# Reading a nanobody interface on a YCII-related protein, one substitution at a time

The target is a YCII-related domain-containing protein from Actinomycetota, and the sequence here may be one domain of a longer chain.

Target sequence: MYAVILDYIRPLDEIDAALADHVTWLDAQYAAGTFLASGRREPRVGGMIIAADVSRDVLDAALAGDPFAVRSLATHTVYEFHPSKWADGVDERLRERMS

The site is a patch where helices meet a strand. The helices supply R56, D57, D60, A61, L63, A64, G65, A69, V70 and R71. The strand runs from T75 to Y79, and S72 sits in a loop. The patch is mixed: acidic at D57 and D60, basic at R56 and R71, and lined with small or greasy side chains in between. A binder here has to satisfy charge and cover hydrophobic surface at once.

The binder is a nanobody, a single antibody domain that usually reaches its target through three loops, CDR1, CDR2 and CDR3. Residues are numbered sequentially along each chain, not by an antibody scheme.

Starting binder: EVQLVESGGGTVQPGGSLRLSCEVSGTIFRYPISGWDRQAPGKQRELVATIAINGTTYYADSVKGRFAISRDKDKNTVYLEMNNLKPEDTAVYYCDVRYFRGGQWNIEPSWGQGTQVTVSS

Backbone model:
Amino acid sequence: MYAVILDYIRPLDEIDAALADHVTWLDAQYAAGTFLASGRREPRVGGMIIAADVSRDVLDAALAGDPFAVRSLATHTVYEFHPSKWADGVDERLRERMS
Amino acid sequence: EVQLVESGGGTVQPGGSLRLSCEVSGTIFRYPISGWDRQAPGKQRELVATIAINGTTYYADSVKGRFAISRDKDKNTVYLEMNNLKPEDTAVYYCDVRYFRGGQWNIEPSWGQGTQVTVSS
Repeated sequence: MYAVILDYIRPLDEIDAALADHVTWLDAQYAAGTFLASGRREPRVGGMIIAADVSRDVLDAALAGDPFAVRSLATHTVYEFHPSKWADGVDERLRERMS
Repeated sequence: EVQLVESGGGTVQPGGSLRLSCEVSGTIFRYPISGWDRQAPGKQRELVATIAINGTTYYADSVKGRFAISRDKDKNTVYLEMNNLKPEDTAVYYCDVRYFRGGQWNIEPSWGQGTQVTVSS
């Protein structure tokens, strides 16, 4: 399982100009099952993506398609972790992806 | 380490064409995004074009329709074909790659001085 930290390296007006394309790319990754959750960081200095337990090659190929990466608008830092504890009521499909 | 060597610059008249090359050598990692930046005197470095390993391209608005980025996997070389050149395209051109290093995707800067492109009127 992965946490991907995005840090913006360009002004917010350039980020906003690419945001629609970034969201389209996210939607494709959700449809493929590569990403589980994503959101804007607070304060607005970047974002975060929670990725399923796919191979690192699958994750890297997906991240290479991010318009923020292609246009050099953000950096991507990948942290791999192996979940060992779950809250009660976590969706069974989510647990299967992360095991 | 990865080494990047730019070439193909020169002086041309407005409307002319040039083809820049970036030879990538050393330890070859997967580098799914390659690109070209440029810097004119007294200006900030700006992104010109990128190509991802899946073939997706991006161009700055100022060069769209005039420049074409490509990659030759067999030669580990990234090309920038520049057509209909204008005086405002005068700059030093640098290539870069983004690849995995130390748990982080990084843009690896060009090594050396880049390649000078001069469009004189």

The structures and the verdicts on binding are all computed, from a model's predictions of each complex, and none has been measured. Each candidate is compared with the reference, the best design so far. The starting binder is the first reference, and the model cannot place it on the target with confidence, so its contacts are unknown.

## F100I

F100 sits in CDR3 of the binder. This substitution trades its flat aromatic ring for a smaller, branched aliphatic side chain. With no dependable pose, nothing can be said about what F100 touches.

Incorporating F100I is predicted not to alter affinity appreciably. The candidate has no reliable pose either. Both side chains are hydrophobic, which may be why the change matters little here, but no contacts are available to test that. The reference stays as it was.

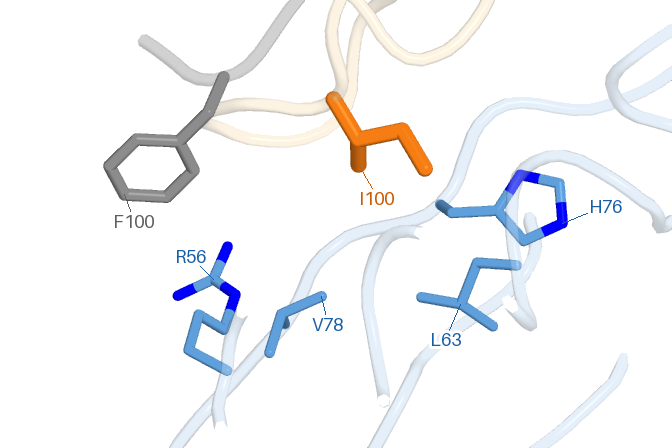
F100I in close-up, with the old side chain in gray, the new one in orange and target residues R56, L63, H76 and V78 in blue. Throughout, dashed lines are the polar contacts of just the one model drawn; the discussion ignores those that don't recur across predictions.

## I33V

I33 lies in CDR1. Valine keeps the branched, greasy character but is one carbon smaller. Again, the reference offers no trustworthy contacts for this residue.

I33V seems to diminish affinity, according to the prediction. The candidate remains without a dependable pose, so contacts cannot explain the result. One plausible inference is that the shorter side chain fills less space. The reference is unchanged.

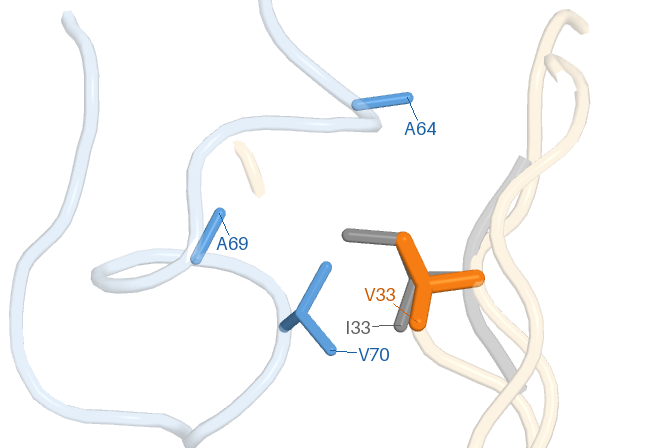
I33V in close-up, with target residues A64, A69 and V70.

## G103Q

G103 is in CDR3. Glycine has no side chain, while glutamine brings a long one ending in a polar amide. What G103 does at the interface is unknown.

If the binder is edited by G103Q, it is predicted to bind the target more strongly. The complex now has a usable pose. Q103 pairs backbone to backbone with the target's V78, and its side chain also hydrogen-bonds to the backbone of V78. The likely benefit is that the amide gives the loop an extra polar hold on the strand. G103Q is carried forward, and this candidate becomes the reference.

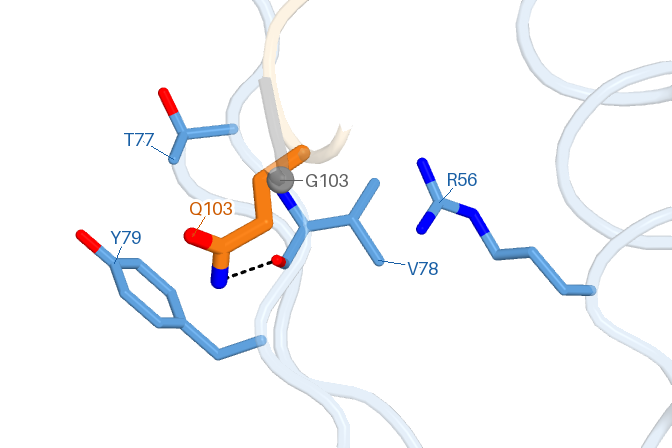
G103Q in close-up, with target residues R56, T77, V78 and Y79.

## Y31Q and Y58F

With a pose in hand, the reference's contacts can be read. Y31, in CDR1, hydrogen-bonds to D57 and rests against D57, D60 and A61. Y58, in CDR2, lies against R71. Y31Q swaps an aromatic ring for a polar amide, and Y58F removes only a hydroxyl.

Incorporating Y31Q and Y58F together is predicted to reduce affinity. The model no longer settles on a dependable pose, so no replacement contacts can be listed. Neither new residue keeps tyrosine's combination of ring and hydroxyl, which may contribute, but the pair cannot be separated. The reference stands.

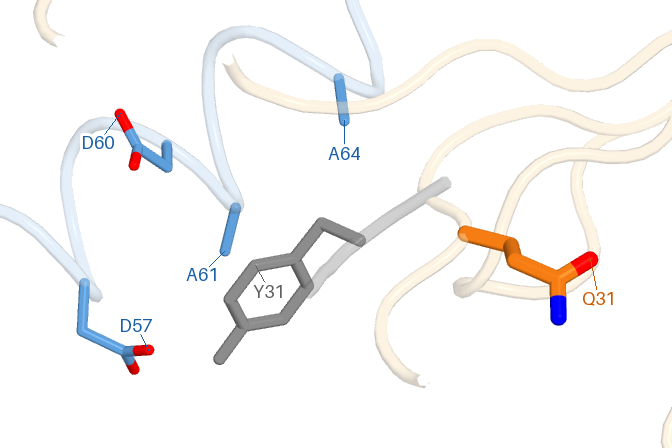
Y31Q in close-up, with the variant laid onto the earlier design's pose and target residues D57, D60, A61 and A64.

## W105P and I107L

Both positions are in CDR3. W105 covers A64, A69 and H76 and pairs backbone to backbone with H76. I107 has no lasting contact with the target. Proline replaces the large indole ring with a small, rigid one, while I107L merely reshapes a hydrophobic side chain.

W105P with I107L seems to leave affinity intact, as far as the model can tell. Neither P105 nor L107 makes a steady contact, and the binder shifts. P32 now meets D60, A52 meets A64 and Y58 meets V70, while Y31 loses its hydrogen bond to D57 and its packing against D57 and D60. The new contacts may offset the lost ones. The reference is kept.

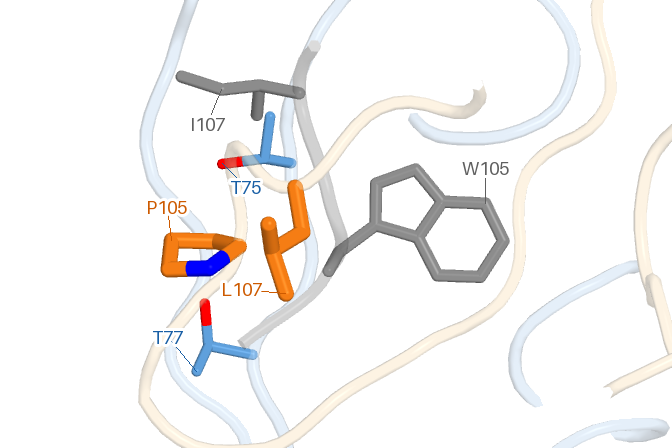
W105P and I107L in close-up, with the old binder laid onto the new pose and target residues T75 and T77.

## Y31W and F100Y

In the reference, Y31 still bonds to D57 and lies over D57, D60 and A61. F100 nestles against D60, L63, H76 and V78. Y31W enlarges the ring but drops the hydroxyl, and F100Y adds a hydroxyl to a ring in a partly greasy setting.

If the binder is edited by Y31W and F100Y, it is predicted to bind less strongly. No reliable pose emerges. Moving a polar group away from D57 and placing one near L63 and V78 could both be unfavorable, though the pair leaves the blame unassigned. The reference does not change.

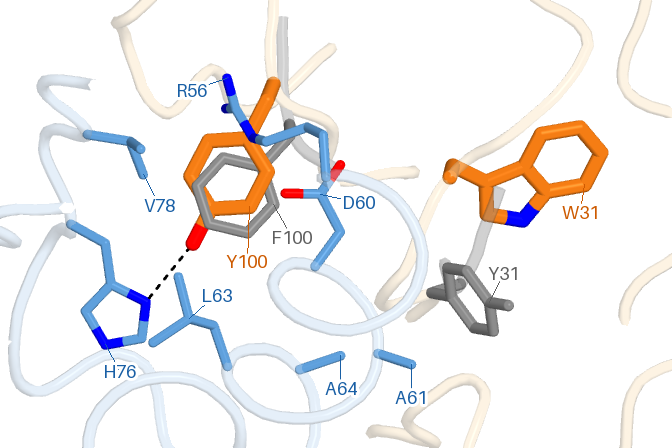
Y31W and F100Y in close-up, with target residues R56, D60, A61, L63, A64, H76 and V78.

## W105P alone

This candidate tests W105P without I107L. The reference tryptophan still covers A64, A69 and H76 and shares a backbone pairing with H76.

Incorporating W105P is predicted not to alter affinity to any clear degree. P105 has no lasting target contact, and the pose moves again. A52 reaches A64, Y58 reaches V70, and the backbone of F100 hydrogen-bonds to R56. In exchange, R30 loses its salt bridge with D57, and Y31 loses both its bond to D57 and its packing there. As before, compensation elsewhere is a reasonable inference. The reference remains in place.

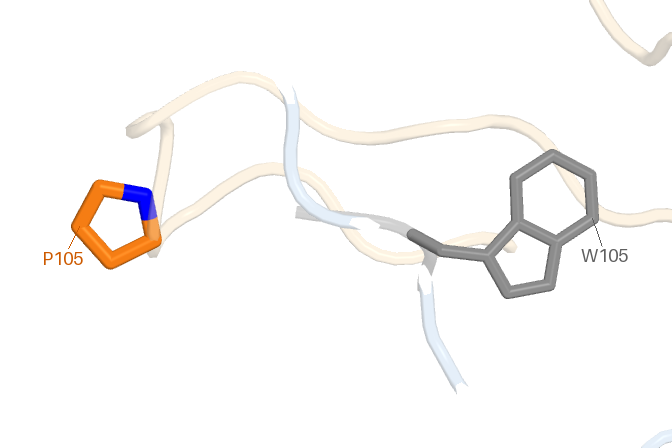
W105P in close-up, with the old binder laid onto the new pose and no target residue close enough to be drawn.

## R30K and Y58E

R30, in CDR1, forms a salt bridge with D57, and Y58 lies against R71. R30K keeps the positive charge on a different side chain. Y58E replaces an aromatic ring with a negative charge.

R30K with Y58E seems to diminish affinity greatly, by the model's estimate. The dependable pose is lost. Opposite charge near R71 might look attractive on paper, but glutamate lacks tyrosine's ring, and that loss may outweigh it. R30K could also contribute, since the two are not tested apart. The reference stays.

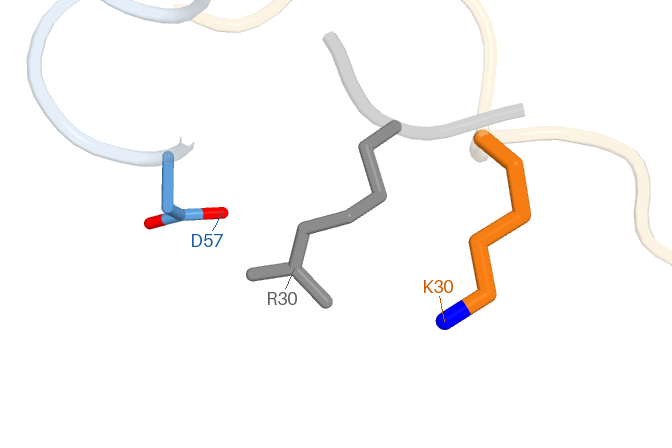
R30K in close-up, with the variant laid onto the earlier design's pose and target residue D57.

## P32L and Q104G

P32, in CDR1, makes no steady contact in the reference. Q104, in CDR3, only grazes H76 and T77. P32L introduces a larger, more flexible hydrophobic side chain, and Q104G strips a side chain away.

If the binder is edited by P32L and Q104G, it is predicted to bind the target much more strongly. L32 now sits against D60 and A64, while G104 keeps only a marginal contact with H76. Y31 gives up its bond to D57 and its packing against D57 and D60. Leucine's added greasy surface near A64 is a likely contributor, but the gain belongs to the pair. Both substitutions are carried forward in the new reference.

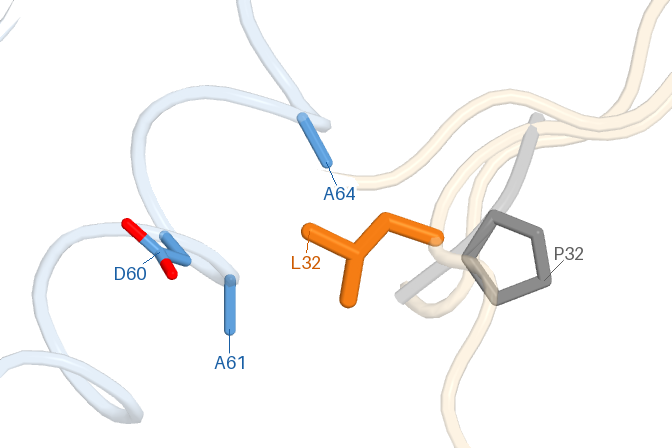
P32L in close-up, with target residues D60, A61 and A64.

## W105P in the new reference

The same substitution now meets a different background. Here W105 covers A64, A69, T75 and H76 and hydrogen-bonds to H76.

Incorporating W105P is predicted to reduce affinity sharply. P105 has only a faint contact with T77. F100 gains a backbone hydrogen bond to R56 and a contact with A64 but leaves V78. L32 leaves A64, and the backbone of G102 loses its bond to R56. Proline cannot replace the broad indole surface, and this time the new contacts seem not to make up for it. The contacts do not fully explain why the earlier background was more tolerant. The reference holds.

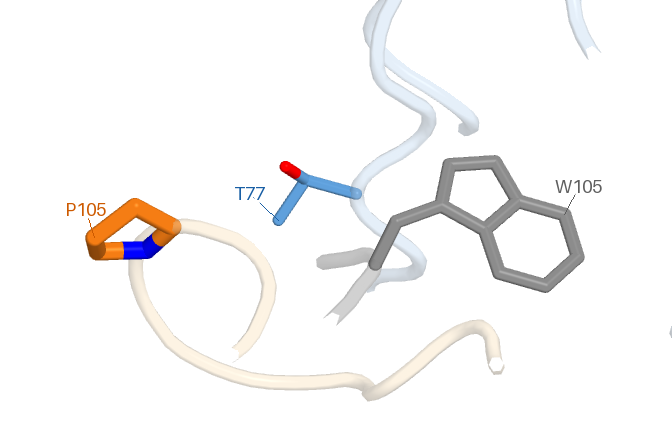
W105P in close-up, with the old binder laid onto the new pose and target residue T77.

## L32F and Y58F

L32 lies against D60 and A64, and Y58 against R71. L32F puts a bulkier, flat ring in place of leucine, while Y58F again removes a hydroxyl.

L32F with Y58F seems to diminish affinity by a wide margin, on the model's reading. The candidate has no trustworthy pose. Phenylalanine's greater bulk may suit the place held by L32 poorly, but Y58F could share the responsibility. The reference is unchanged.

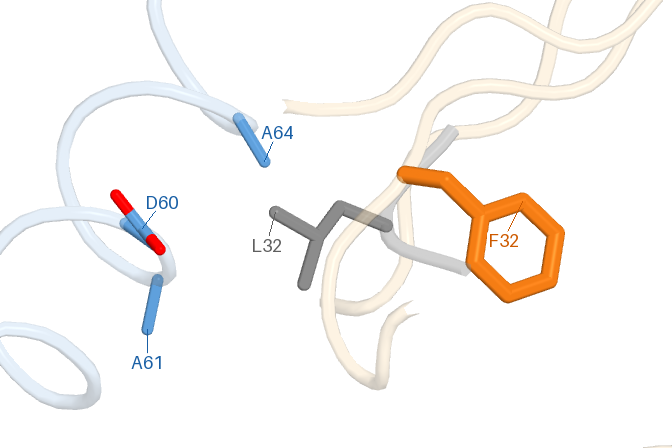
L32F in close-up, with target residues D60, A61 and A64.

## Y31I and N54G

Y31 no longer has a steady contact in this reference, and N54, in CDR2, only brushes G65. Y31I exchanges an aromatic residue for an aliphatic one, and N54G removes a polar side chain.

If the binder is edited by Y31I and N54G, it is predicted to bind more strongly. Neither new residue makes a lasting contact. Instead, I33 and Y58 now meet V70, and A52 meets A64. L32 leaves A64, W105 leaves A69, and the side chain of Q103 loses its hydrogen bond to the backbone of V78. Better use of the greasy surface at V70 may help, but the contacts do not show how these two changes bring it about. Both go forward into the new reference.

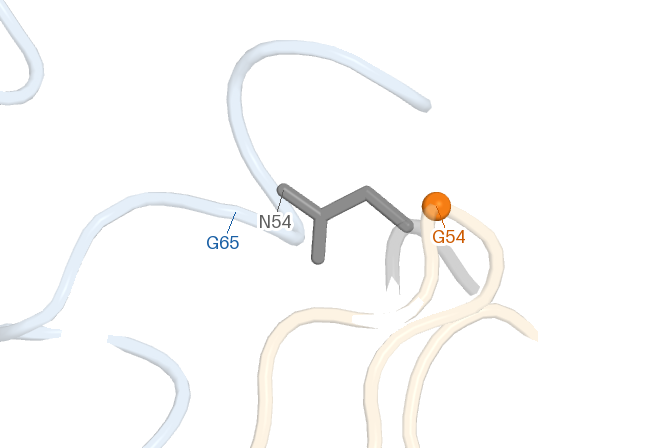
N54G in close-up, with target residue G65.

## L32F alone

L32 now rests against D60. This candidate tests phenylalanine there without any change at Y58.

Incorporating L32F is predicted to reduce affinity severely. F32 actually touches both D60 and A64, and W105 gains a backbone pairing with H76. However, the side chain of R30 loses its hydrogen bond to the backbone of D57, and F100 leaves L63 and H76. The larger ring may gain its own contacts at its neighbors' expense. The reference stays.

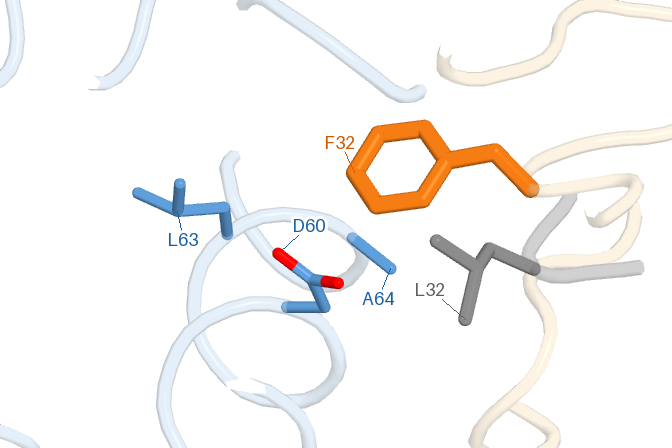
L32F in close-up, with target residues D60, L63 and A64.

## W105P and N106E

W105 covers A64, T75 and H76 and hydrogen-bonds to H76. Its neighbor N106 has no steady target contact. N106E adds a negative charge beside the proline.

W105P with N106E seems, in the prediction, to diminish affinity heavily. P105 only skims H76 and T77, and E106 makes no lasting contact. R30 now packs against D57, but I33 leaves V70 and F100 leaves V78. Loss of the indole surface is a plausible cause, although the added charge cannot be excluded. The reference is retained.

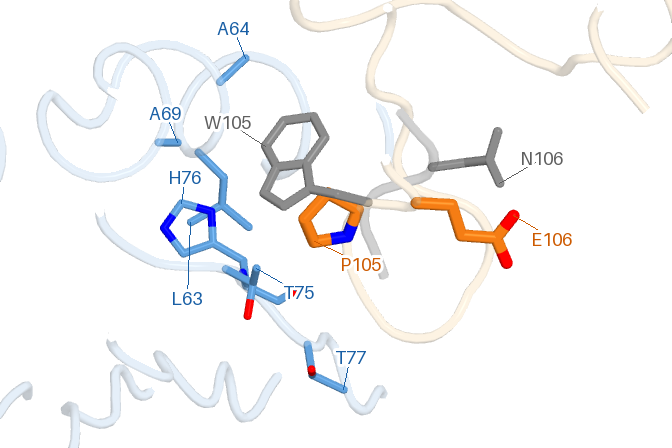
W105P and N106E in close-up, with target residues L63, A64, A69, T75, H76 and T77.

## R98N and G102N

In CDR3, the side chain of R98 hydrogen-bonds to the backbone of A69 and also bonds to S72. G102 uses its own backbone to bond to R56. R98N shortens the side chain and removes its charge, while G102N adds a side chain where there was none.

If the binder is edited by R98N and G102N, it is predicted to bind far less strongly. N98 has no steady contact, and N102 only grazes R56. F100 moves onto R56 and away from D60, L63 and H76. Asparagine is probably too short to do arginine's job, though the effect of G102N is not isolated. The reference does not move.

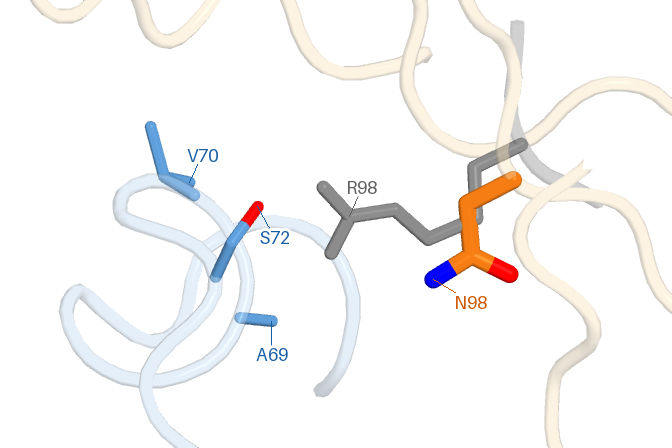
R98N in close-up, with target residues A69, V70 and S72.

## Q103G and W105P

Q103 pairs backbone to backbone with V78 and lies against V78 and Y79. W105 covers A64, T75 and H76 and bonds to H76. This candidate removes both side chains' contributions, returning position 103 to glycine.

Incorporating Q103G and W105P is predicted to reduce affinity. G103 keeps the backbone pairing with V78, but P105 has no steady contact. R30 packs against D57, while F100 leaves V78 and the backbone of G102 loses its bond to R56. Less side-chain surface over the strand is a likely factor, with the two losses inseparable. The reference stands.

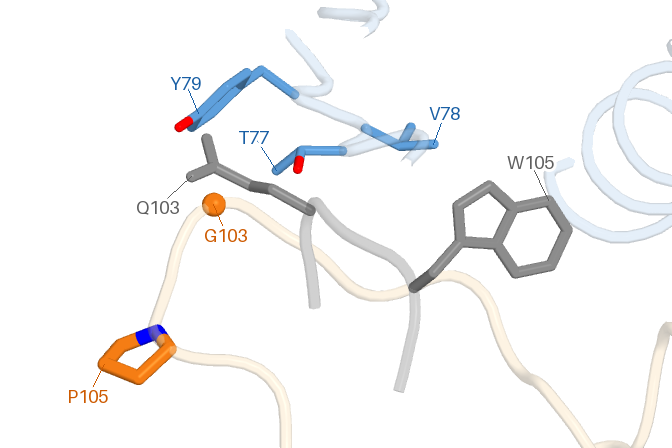
Q103G and W105P in close-up, with the old binder laid onto the new pose and target residues T77, V78 and Y79.

## W105I

W105 again covers A64, T75 and H76 and hydrogen-bonds to H76. Isoleucine is hydrophobic too, but smaller, and its side chain has no polar group.

W105I seems to diminish affinity, by the model's account. I105 only skims H76. F100 shifts onto R56 and leaves L63 and H76, and the backbone of G102 loses its bond to R56. Greasiness alone is apparently not enough here, as isoleucine lacks both the indole's breadth and its hydrogen-bonding ability. The reference is kept.

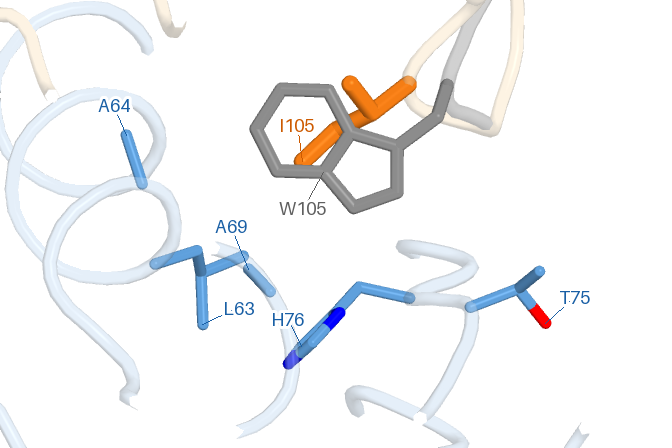
W105I in close-up, with target residues L63, A64, A69, T75 and H76.

## The best design

The overall best is the candidate that added Y31I and N54G to G103Q, P32L and Q104G. It is predicted to bind far more strongly than the starting binder, with moderate confidence in its modelled interface.

Final binder: EVQLVESGGGTVQPGGSLRLSCEVSGTIFRILISGWDRQAPGKQRELVATIAIGGTTYYADSVKGRFAISRDKDKNTVYLEMNNLKPEDTAVYYCDVRYFRGQGWNIEPSWGQGTQVTVSS

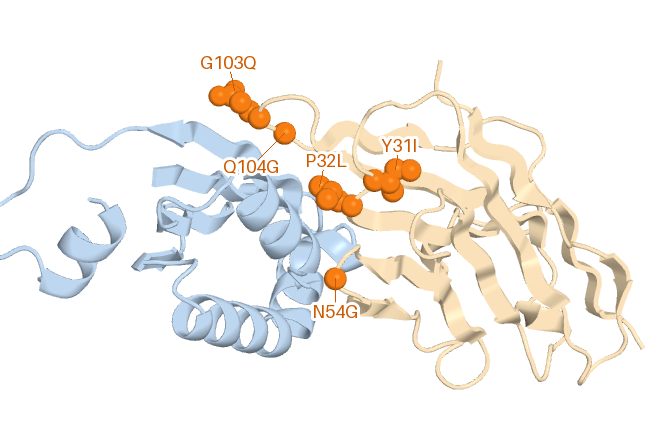
The whole final complex, with the target in pale blue, the binder in pale orange and the side chains that differ from the start as orange spheres.

## What this target wants from a binder

The predictions favor a broad, partly polar aromatic at position 105. Tryptophan spans A64, T75 and H76 and bonds to H76. Isoleucine alone and proline alone both fare worse in the later references, although proline was tolerated in an earlier one.

Position 32 favors leucine beside D60. Phenylalanine is strongly disfavored there, even when it makes more direct contact. At 103, glutamine is preferred to glycine: the backbone can pair with V78 either way, but the side chain adds cover over V78 and Y79.

Around these, I33 provides a compact greasy contact with A64, A69 and V70, and trimming it to valine looked unfavorable even before a pose was available. F100 covers D60, L63, H76 and V78, where a hydrophobic side chain makes sense. Isoleucine was neutral there in the starting binder, and tyrosine was tested only alongside another change.

For polar anchoring, keeping R30 near D57 and R98 near A69 and S72 is sensible, as is leaving G102 free to bond to R56 through its backbone. Y58 is also worth keeping against V70 and R71. The evidence at these four positions comes from paired substitutions, so it is suggestive rather than decisive.

Position 31 depends on context. Tyrosine is useful when it reaches D57, but isoleucine is acceptable once that contact is gone. Glycine at 54 and 104 belongs to favorable pairs, without proof that either helps by itself.

The predictions therefore favor hydrophobic cover over A64 and V70, positive charge facing D57, and a CDR3 that lies along the strand from T75 to Y79. They advise against shrinking W105, adding bulk at L32, or judging a substitution only by the contacts it makes itself.